# Fitting a minibinder to a heavy metal-binding domain-containing protein

An exposed β-sheet poses an awkward chemical problem. On this target, a heavy metal-binding domain-containing protein from Enterococcaceae, the strands mix aromatic and aliphatic side chains with charged and polar ones. A binder must cover the oily surface while leaving the polar groups access to water or a partner.

Target sequence: MSTHEQNQDYYVKEILLSTGNVNRPYIVRDIAFATETFDLDVFNESSDLNELLSGVKQQLKERAASYGASAVINCHFDHNHINDGEHKYIKIFAYGTIVQYTQTTIG

Starting sequence of the 68-residue minibinder: MIKVEIDFISKKGKVKTARLELPDSLSHEEVIQRVGEFASKKFKELLASGFDVDKAVAGRIEYSPANQ

A model of the two together, with the target as the first chain:
């Protein structure tokens, strides 16, 4: 029986993405990877990097949600140029640490 | 030691696997950080070689039960 079914627990919008660390207890679940490709012209014309990165950010969150996790921390976003002879592309590569907070009840 | 394999999958479904070994003394978060850095470097190398990576998946991470 597959455990991949998570229709009832779609919490993607609530997953925190952070490019830094956190000072909270947590367990590490896995690494998340994401990639996306844009035409160079589309990438250069975008004035809002957050909008441009929304696809890879969503992928990271979806991966974390499949673990029931709290956040993806220490996220890194890289871009790479690809030339296939006729077109130039920007390929985004992103990764981060999927963590689940272990809540401290002392607070 | 901790053995990590990362599968890089092209748009046409071809797979190239990169392998990394890390000291057991690293925490889980240090392992993940090192794996991410390694994967990013390999991603760049593969693109430069003409392999059009569509996705990357941690194929297998073999590590001890959780240490902090």
């Amino acid at each position: 029986m597959s455990t991949h079914e998570q229709n009832q627990d779609y919490y993607v919008k609530e997953i925190l993405l952070s490019t830094g660390n956190v000072n909270r207890p947590y367990i590490v679940r896995d690494i998340a990877f994401a990639t996306e490709t844009f035409d160079l012209d589309v990438f250069n014309e975008s004035s809002d990097l957050n909008e441009l990165l929304s696809g890879v950010k969503q992928q990271l969150k979806e991966r974390a949600a499949s673990y029931g996790a709290s956040a993806v921390i220490n996220c890194h976003f890289d871009h790479n140029h690809i030339n296939d002879g006729e077109h130039k592309y920007i390929k985004i590569f992103a990764y981060g640490t999927i963590v689940q907070y272990t809540q401290t009840t002392i607070g | 030691m901790i053995k990590v394999e990362i599968d890089f999958i092209s748009k046409k479904g071809k797979v190239k696997t990169a392998r990394l070994e890390l000291p057991d003394s690293l925490s889980h978060e240090e392992v993940i950080q090192r794996v991410g850095e390694f994967a990013s470097k390999k991603f760049k190398e593969l693109l430069a070689s003409g392999f059009d990576v569509d996705k990357a998946v941690a194929g297998r991470i073999e590590y001890s039960p959780a240490n902090q």

All structures and outcomes here were computed rather than measured. Each trial placed two substitutions in the parent sequence, meaning the best binder so far, so each outcome belonged to the pair.

## Trial 1: Glu29→Gln and Leu47→Ala

On the binder's helix, Glu29 hydrogen-bonded to target Tyr26, and Leu47 rested against target Asn80, Ile82 and Lys91. Substituting both was predicted to hurt binding. No reliable bound arrangement emerged, perhaps because contacts weakened at both ends of the helix, and the starting design remained the parent sequence.

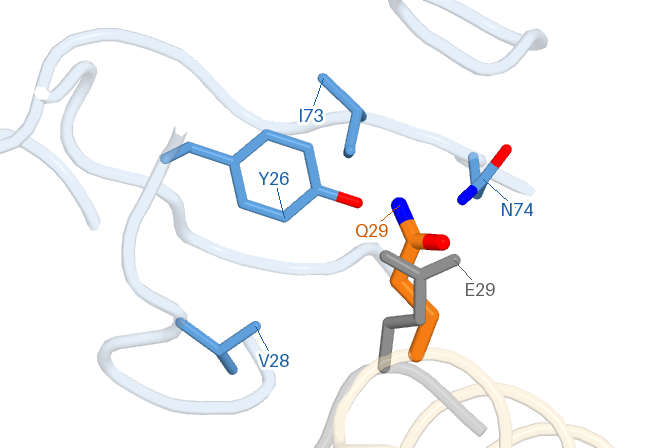
Glu29→Gln overlaid on the parent pose, with the old side chain gray, the new one orange, and target Tyr26, Val28 and Asn74 blue. In every panel, a dashed line is a polar contact in that particular model; the text follows the consensus of the predictions, so the two can differ.

## Trial 2: Ile32→Thr and Ala58→Lys

Ile32, on the binder's helix, nestled against target Asp30, Ile31 and Thr97, while Ala58, on the binder's third strand, grazed target Ile31 and Phe33. Placed in the parent sequence, the pair shifted modelled binding unfavorably. The variant could not be positioned with confidence. Both substitutions brought polarity near target Ile31, a plausible mismatch.

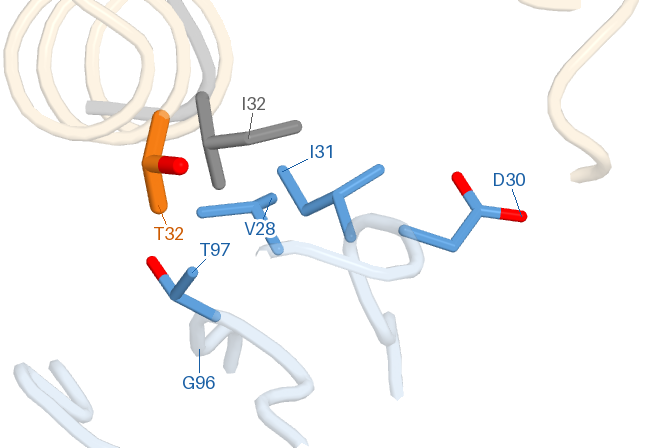
Ile32→Thr overlaid on the parent pose, near target Asp30, Ile31 and Thr97.

## Trial 3: Asp52→Tyr and Tyr63→Trp

The binder's loop residue Asp52 formed a salt bridge with target Lys91, whereas its third-strand Tyr63 had no lasting target contact. These substitutions seemed unfavorable to predicted binding. The complex became uncertain, with removal of the loop's negative charge the likelier cause.

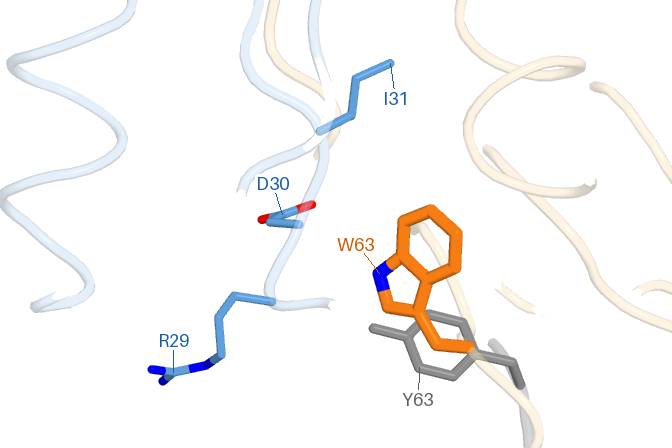
Tyr63→Trp overlaid on the parent pose, with target Arg29, Asp30 and Ile31.

## Trial 4: Gln33→Ser and Ala56→Phe

Gln33, on the binder's helix, brushed target Asn74, His76 and Tyr95, and Ala56, on the binder's third strand, lay against target Phe33. This pair hurt computed binding. There was no dependable structure to inspect, but a phenyl ring may have overfilled the space a methyl group had occupied.

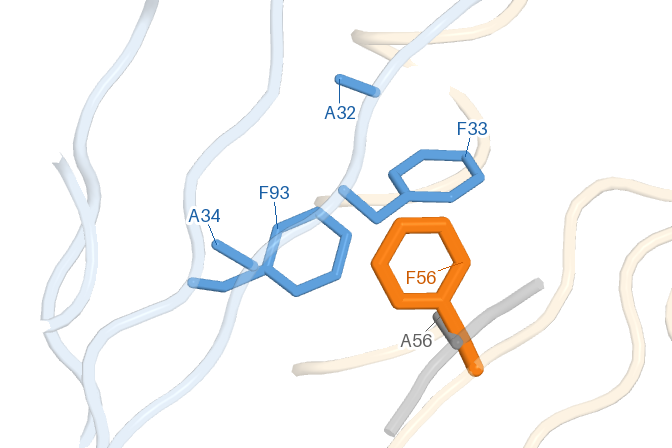
Ala56→Phe overlaid on the parent pose, near target Phe33 and Phe93.

## Trial 5: Val35→Met and Tyr63→Arg

The binder's helix met target Ile31 through Val35, while binder Tyr63 had no regular partner. In the parent sequence, these substitutions produced a large favorable shift in predicted binding, and both were carried forward.

Met35 still touched target Ile31, Arg63 made no steady contact, and binder Asp54 gained a backbone hydrogen bond to target Thr35. Flexible methionine may have let the surfaces settle together, although the contacts did not reveal which substitution mattered.

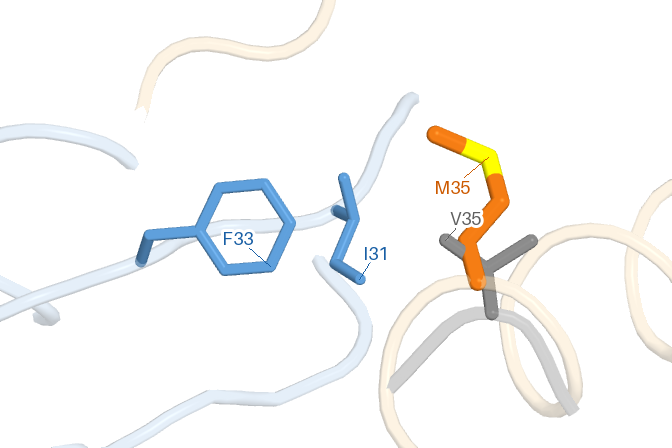
Val35→Met with target Ile31 and Phe33.

## Trial 6: Lys44→Glu and Val57→Glu

Lys44, on the binder's helix, now formed a salt bridge with target Asp78 and leaned on target Asn80. The binder's third-strand Val57 skimmed target Phe33. The pair appeared inconsequential for modelled binding and was not kept. Glu44 lost the bridge and scarcely reached target Asn80, while Glu57 stayed peripheral. The bridge may have been worth little, as is common where water competes for the charges.

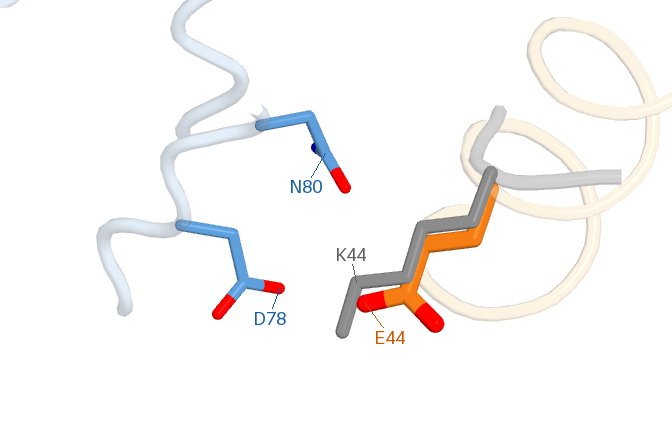
Lys44→Glu with target Asp78 and Asn80.

## Trial 7: Ile32→Trp and Ala39→Phe

Along the binder's helix, Ile32 contacted target Asp30, Ile31 and Thr97, and Ala39 faced target Phe33 and Phe93. Enlarging both was predicted to hurt binding badly. No convincing complex resulted, suggesting that the rings wedged the helix away from the sheet.

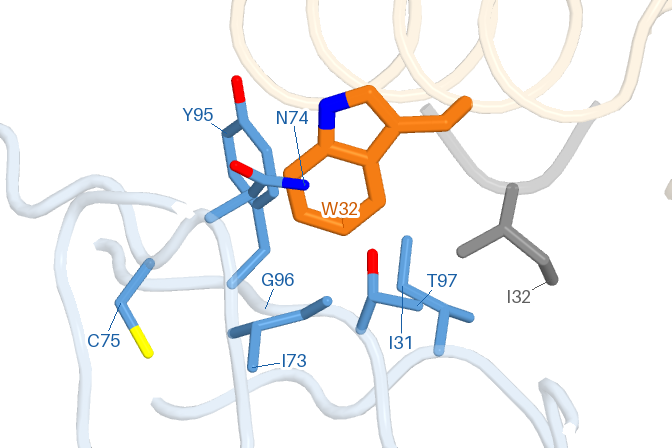
Ile32→Trp overlaid on the parent pose, near target Ile31, Tyr95 and Thr97.

## Trial 8: Gly36→Ala and Ser40→Val

Midway along the binder's helix, Gly36 lightly touched target Ile31 and Tyr95, and Ser40 met target Phe93 and Tyr95. Added to the parent sequence, the pair shifted computed binding sharply for the worse.

Ala36 pressed on target Tyr95, and Val40 kept both aromatic neighbors. Hydrogen bonds appeared elsewhere, but the one from binder Asp54 to target Thr35 vanished. Even modest added bulk may have changed how the helix sat.

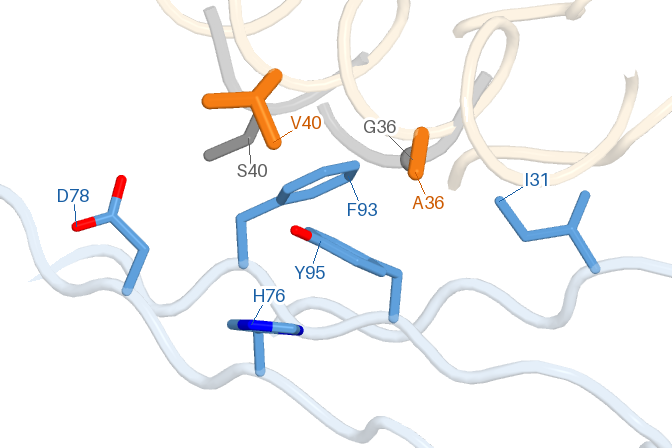
Gly36→Ala and Ser40→Val with target Ile31, Asp78, Phe93 and Tyr95.

## Trial 9: Glu37→Asp and Ala58→Met

Glu37, on the binder's helix, only just reached target Tyr95, and binder Ala58 grazed target Asp30, Ile31 and Phe33. The substitutions looked highly unfavorable to predicted binding. The binder's placement was unresolved. Methionine may have been too long, and aspartate generally supports a helix less well than glutamate.

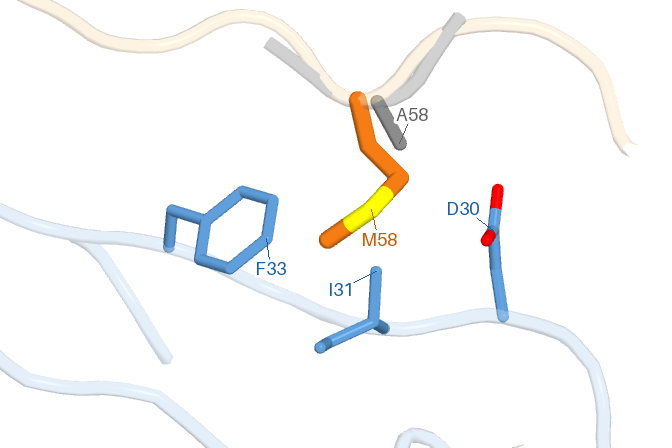
Ala58→Met overlaid on the parent pose, near target Asp30, Ile31 and Phe33.

## Trial 10: Glu29→Lys and Ala58→Leu

Binder Glu29 hydrogen-bonded to target Tyr26 and touched target Val28, while binder Ala58 bordered target Asp30, Ile31 and Phe33. This pair severely hurt modelled binding. No trustworthy pose emerged. Lysine cannot accept a hydrogen bond as glutamate does, and leucine may have crowded the strand.

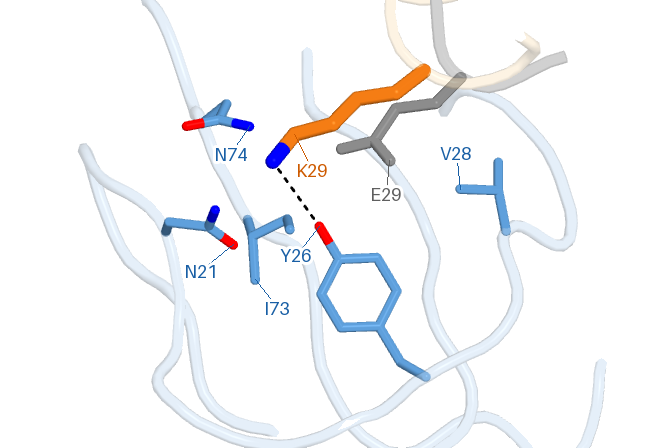
Glu29→Lys with target Tyr26, Val28 and Asn74.

## Trial 11: Ile32→Leu and Val53→Met

Binder Ile32 sat against target Asp30, Ile31 and Thr97, and the binder's loop residue Val53 made a backbone hydrogen bond to target Lys91. The substitutions left predicted binding about where it was, so the parent sequence stood.

Leu32 kept target Asp30 and Ile31 but lost Thr97, and a few contacts shifted elsewhere. Met53 preserved the hydrogen bond, which needs no particular side chain. Leucine probably passed because it matches isoleucine in size and oiliness.

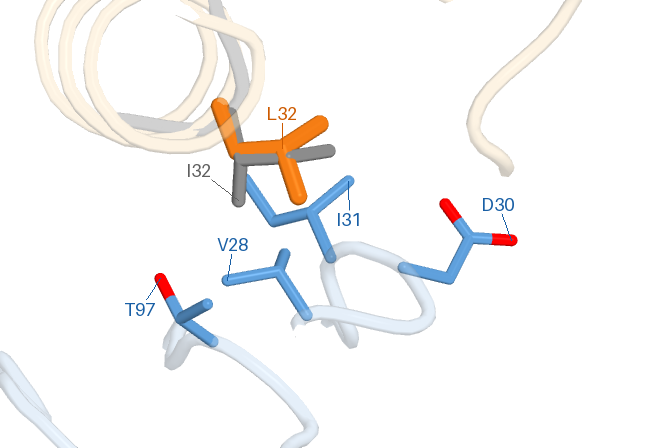
Ile32→Leu with target Asp30, Ile31 and Thr97.

## Trial 12: Ile32→Tyr and Val57→Gln

Binder Ile32 covered target Asp30, Ile31 and Thr97, while binder Val57 brushed target Phe33. This pair seemed strongly unfavorable to computed binding.

Tyr32 exchanged target Thr97 for Val28, and Gln57 remained marginal. Binder Glu29 lost its contact with target Val28, and binder Asp54 its hydrogen bond to target Thr35. The bulky ring may have displaced the binder enough to disturb distant contacts.

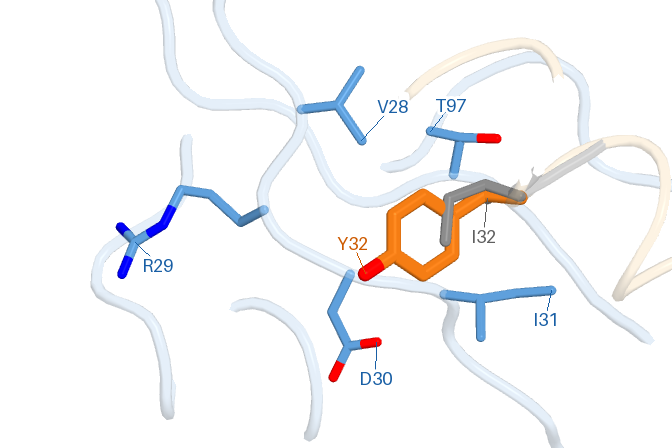
Ile32→Tyr with target Val28, Asp30, Ile31 and Thr97.

## Trial 13: Glu29→Gln and Asp52→Ser

The binder's Glu29 hydrogen-bonded to target Tyr26, and its Asp52 paired with target Lys91. Neutralizing both was predicted to hurt binding greatly. The bound geometry became uncertain, consistent with these carboxylates securing opposite ends of the interface.

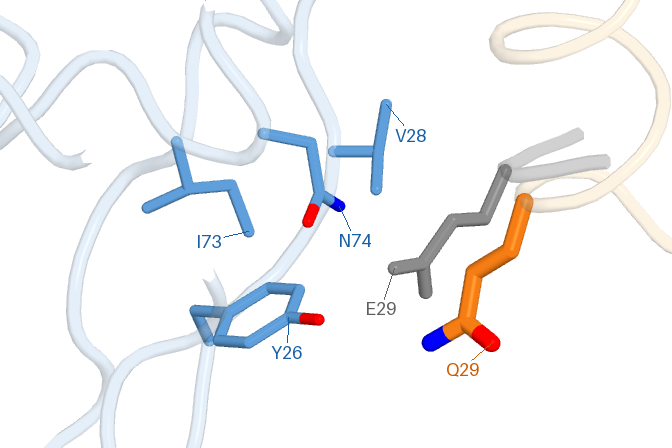
Glu29→Gln overlaid on the parent pose, near target Tyr26 and Val28.

## Trial 14: Lys11→Ile and Ala56→Val

Lys11, in a binder loop, had no consistent target contact, and binder Ala56 touched target Phe33. Placed in the parent sequence, the pair shifted modelled binding favorably, and both were retained.

Val56 reached target Phe93 as well as Phe33, while Ile11 stayed unengaged and binder Lys44 slipped off target Asn80. Valine probably filled a gap too small for the phenylalanine tried earlier.

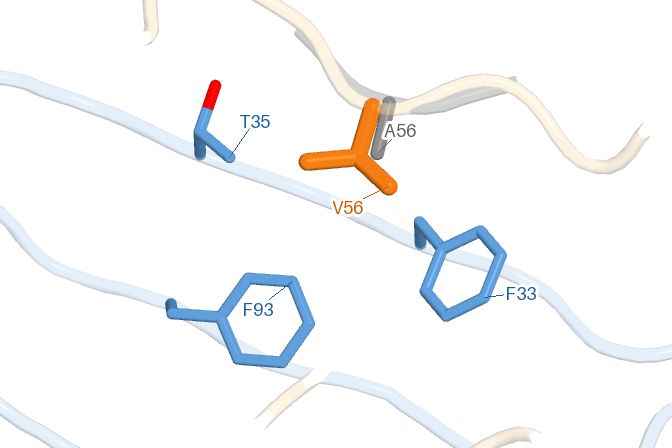
Ala56→Val with target Phe33, Thr35 and Phe93.

## Trial 15: Ile32→Gln and Ser40→Ile

Binder Ile32 still met target Asp30, Ile31 and Thr97, and binder Ser40 lay against target Phe93. The substitutions appeared very unfavorable to predicted binding.

Yet Gln32 added a hydrogen bond to the backbone of target Ile31, and Ile40 spread across target Asp78, Phe93 and Tyr95, although binder Phe43 lost target Lys91. Contacts alone did not explain the decline. Burying a polar amide and pushing hydrocarbon against a carboxylate may have cost more than they returned.

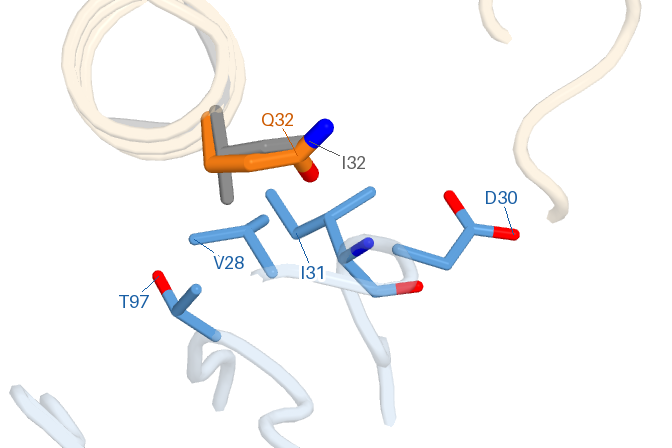
Ile32→Gln with target Val28, Asp30, Ile31 and Thr97.

## Trial 16: His28→Phe and Ala58→Pro

Early in the binder's helix, His28 touched target Val28 and hydrogen-bonded to the backbone of target Arg29. Binder Ala58 rested on target Phe33. This pair helped computed binding and was carried forward.

Phe28 gave up the hydrogen bond but lay against target Val28 and Arg29, and Pro58 contacted target Ile31 and Phe33. Broader nonpolar contact was a likely reason, with compact proline fitting where longer side chains apparently had not.

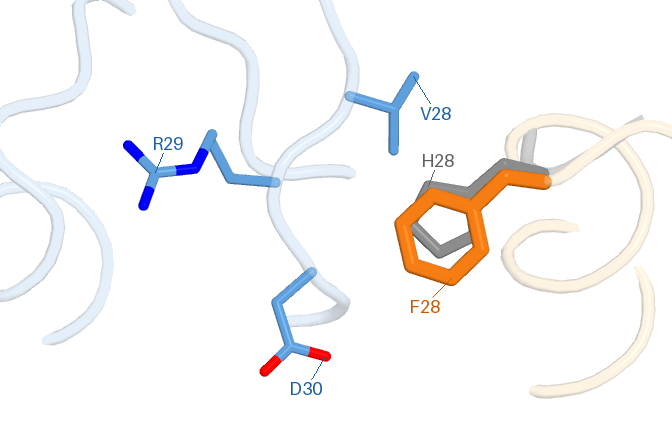
His28→Phe with target Val28, Arg29 and Asp30.

## Trial 17: Lys44→Arg and Leu47→Arg

Binder Lys44 formed a salt bridge with target Asp78, and binder Leu47 nestled among target Asn80, Ile82 and Lys91. In the parent sequence, the arginines caused a large unfavorable shift in predicted binding and were dropped. No reliable complex was obtained. Arg47 may have spoiled a nonpolar contact while bringing positive charge beside target Lys91.

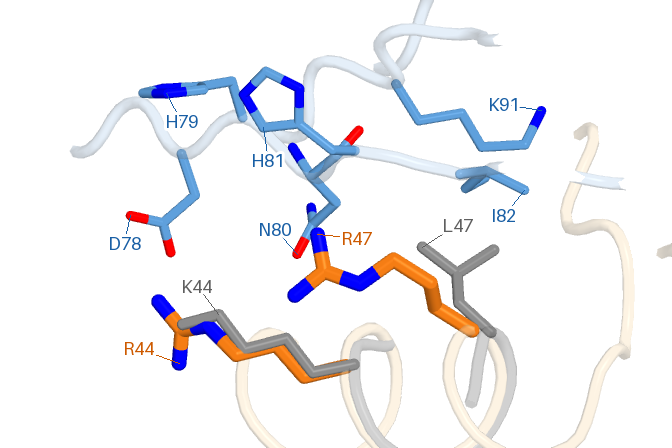
Lys44→Arg and Leu47→Arg overlaid on the parent pose, near target Asp78, Asn80, Ile82 and Lys91.

## The resulting design

The best design came from trial 16 and carried Lys11→Ile, His28→Phe, Val35→Met, Ala56→Val, Ala58→Pro and Tyr63→Arg. Its predicted binding was far better than the starting design's, and its interface was modelled with confidence.

Final sequence: MIKVEIDFISIKGKVKTARLELPDSLSFEEVIQRMGEFASKKFKELLASGFDVDKVVPGRIERSPANQ

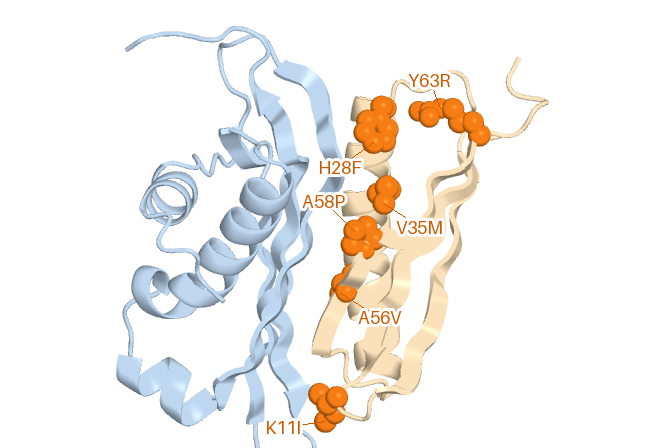
The final complex, with the target pale blue, the binder pale orange and side chains that differ from the start as orange spheres.

## What this target wants from a binder

The predictions favored closely fitted nonpolar cover for target Ile31, Phe33 and Phe93, though paired substitutions left each position's share an inference. On the binder's helix, that meant isoleucine or leucine at 32, methionine at 35 and small residues at 36, 39 and 40, flanked by Phe28 and Leu47. On its third strand, compact Val56 and Pro58 suited the same patch. Binder Ile6 and Phe43 also met the target's rings but were never varied.

At the edges, the favored designs kept binder Glu29 for target Tyr26, and binder Asp52 and a backbone hydrogen bond at 53 for target Lys91. The salt bridge from binder Lys44 looked dispensable.

The predictions argued against removing the binder's carboxylates at 29 and 52, and against aromatic or polar residues at 32, added bulk at 36, 39 or 40, alanine or arginine at 47, a large ring at 56 and long side chains at 58.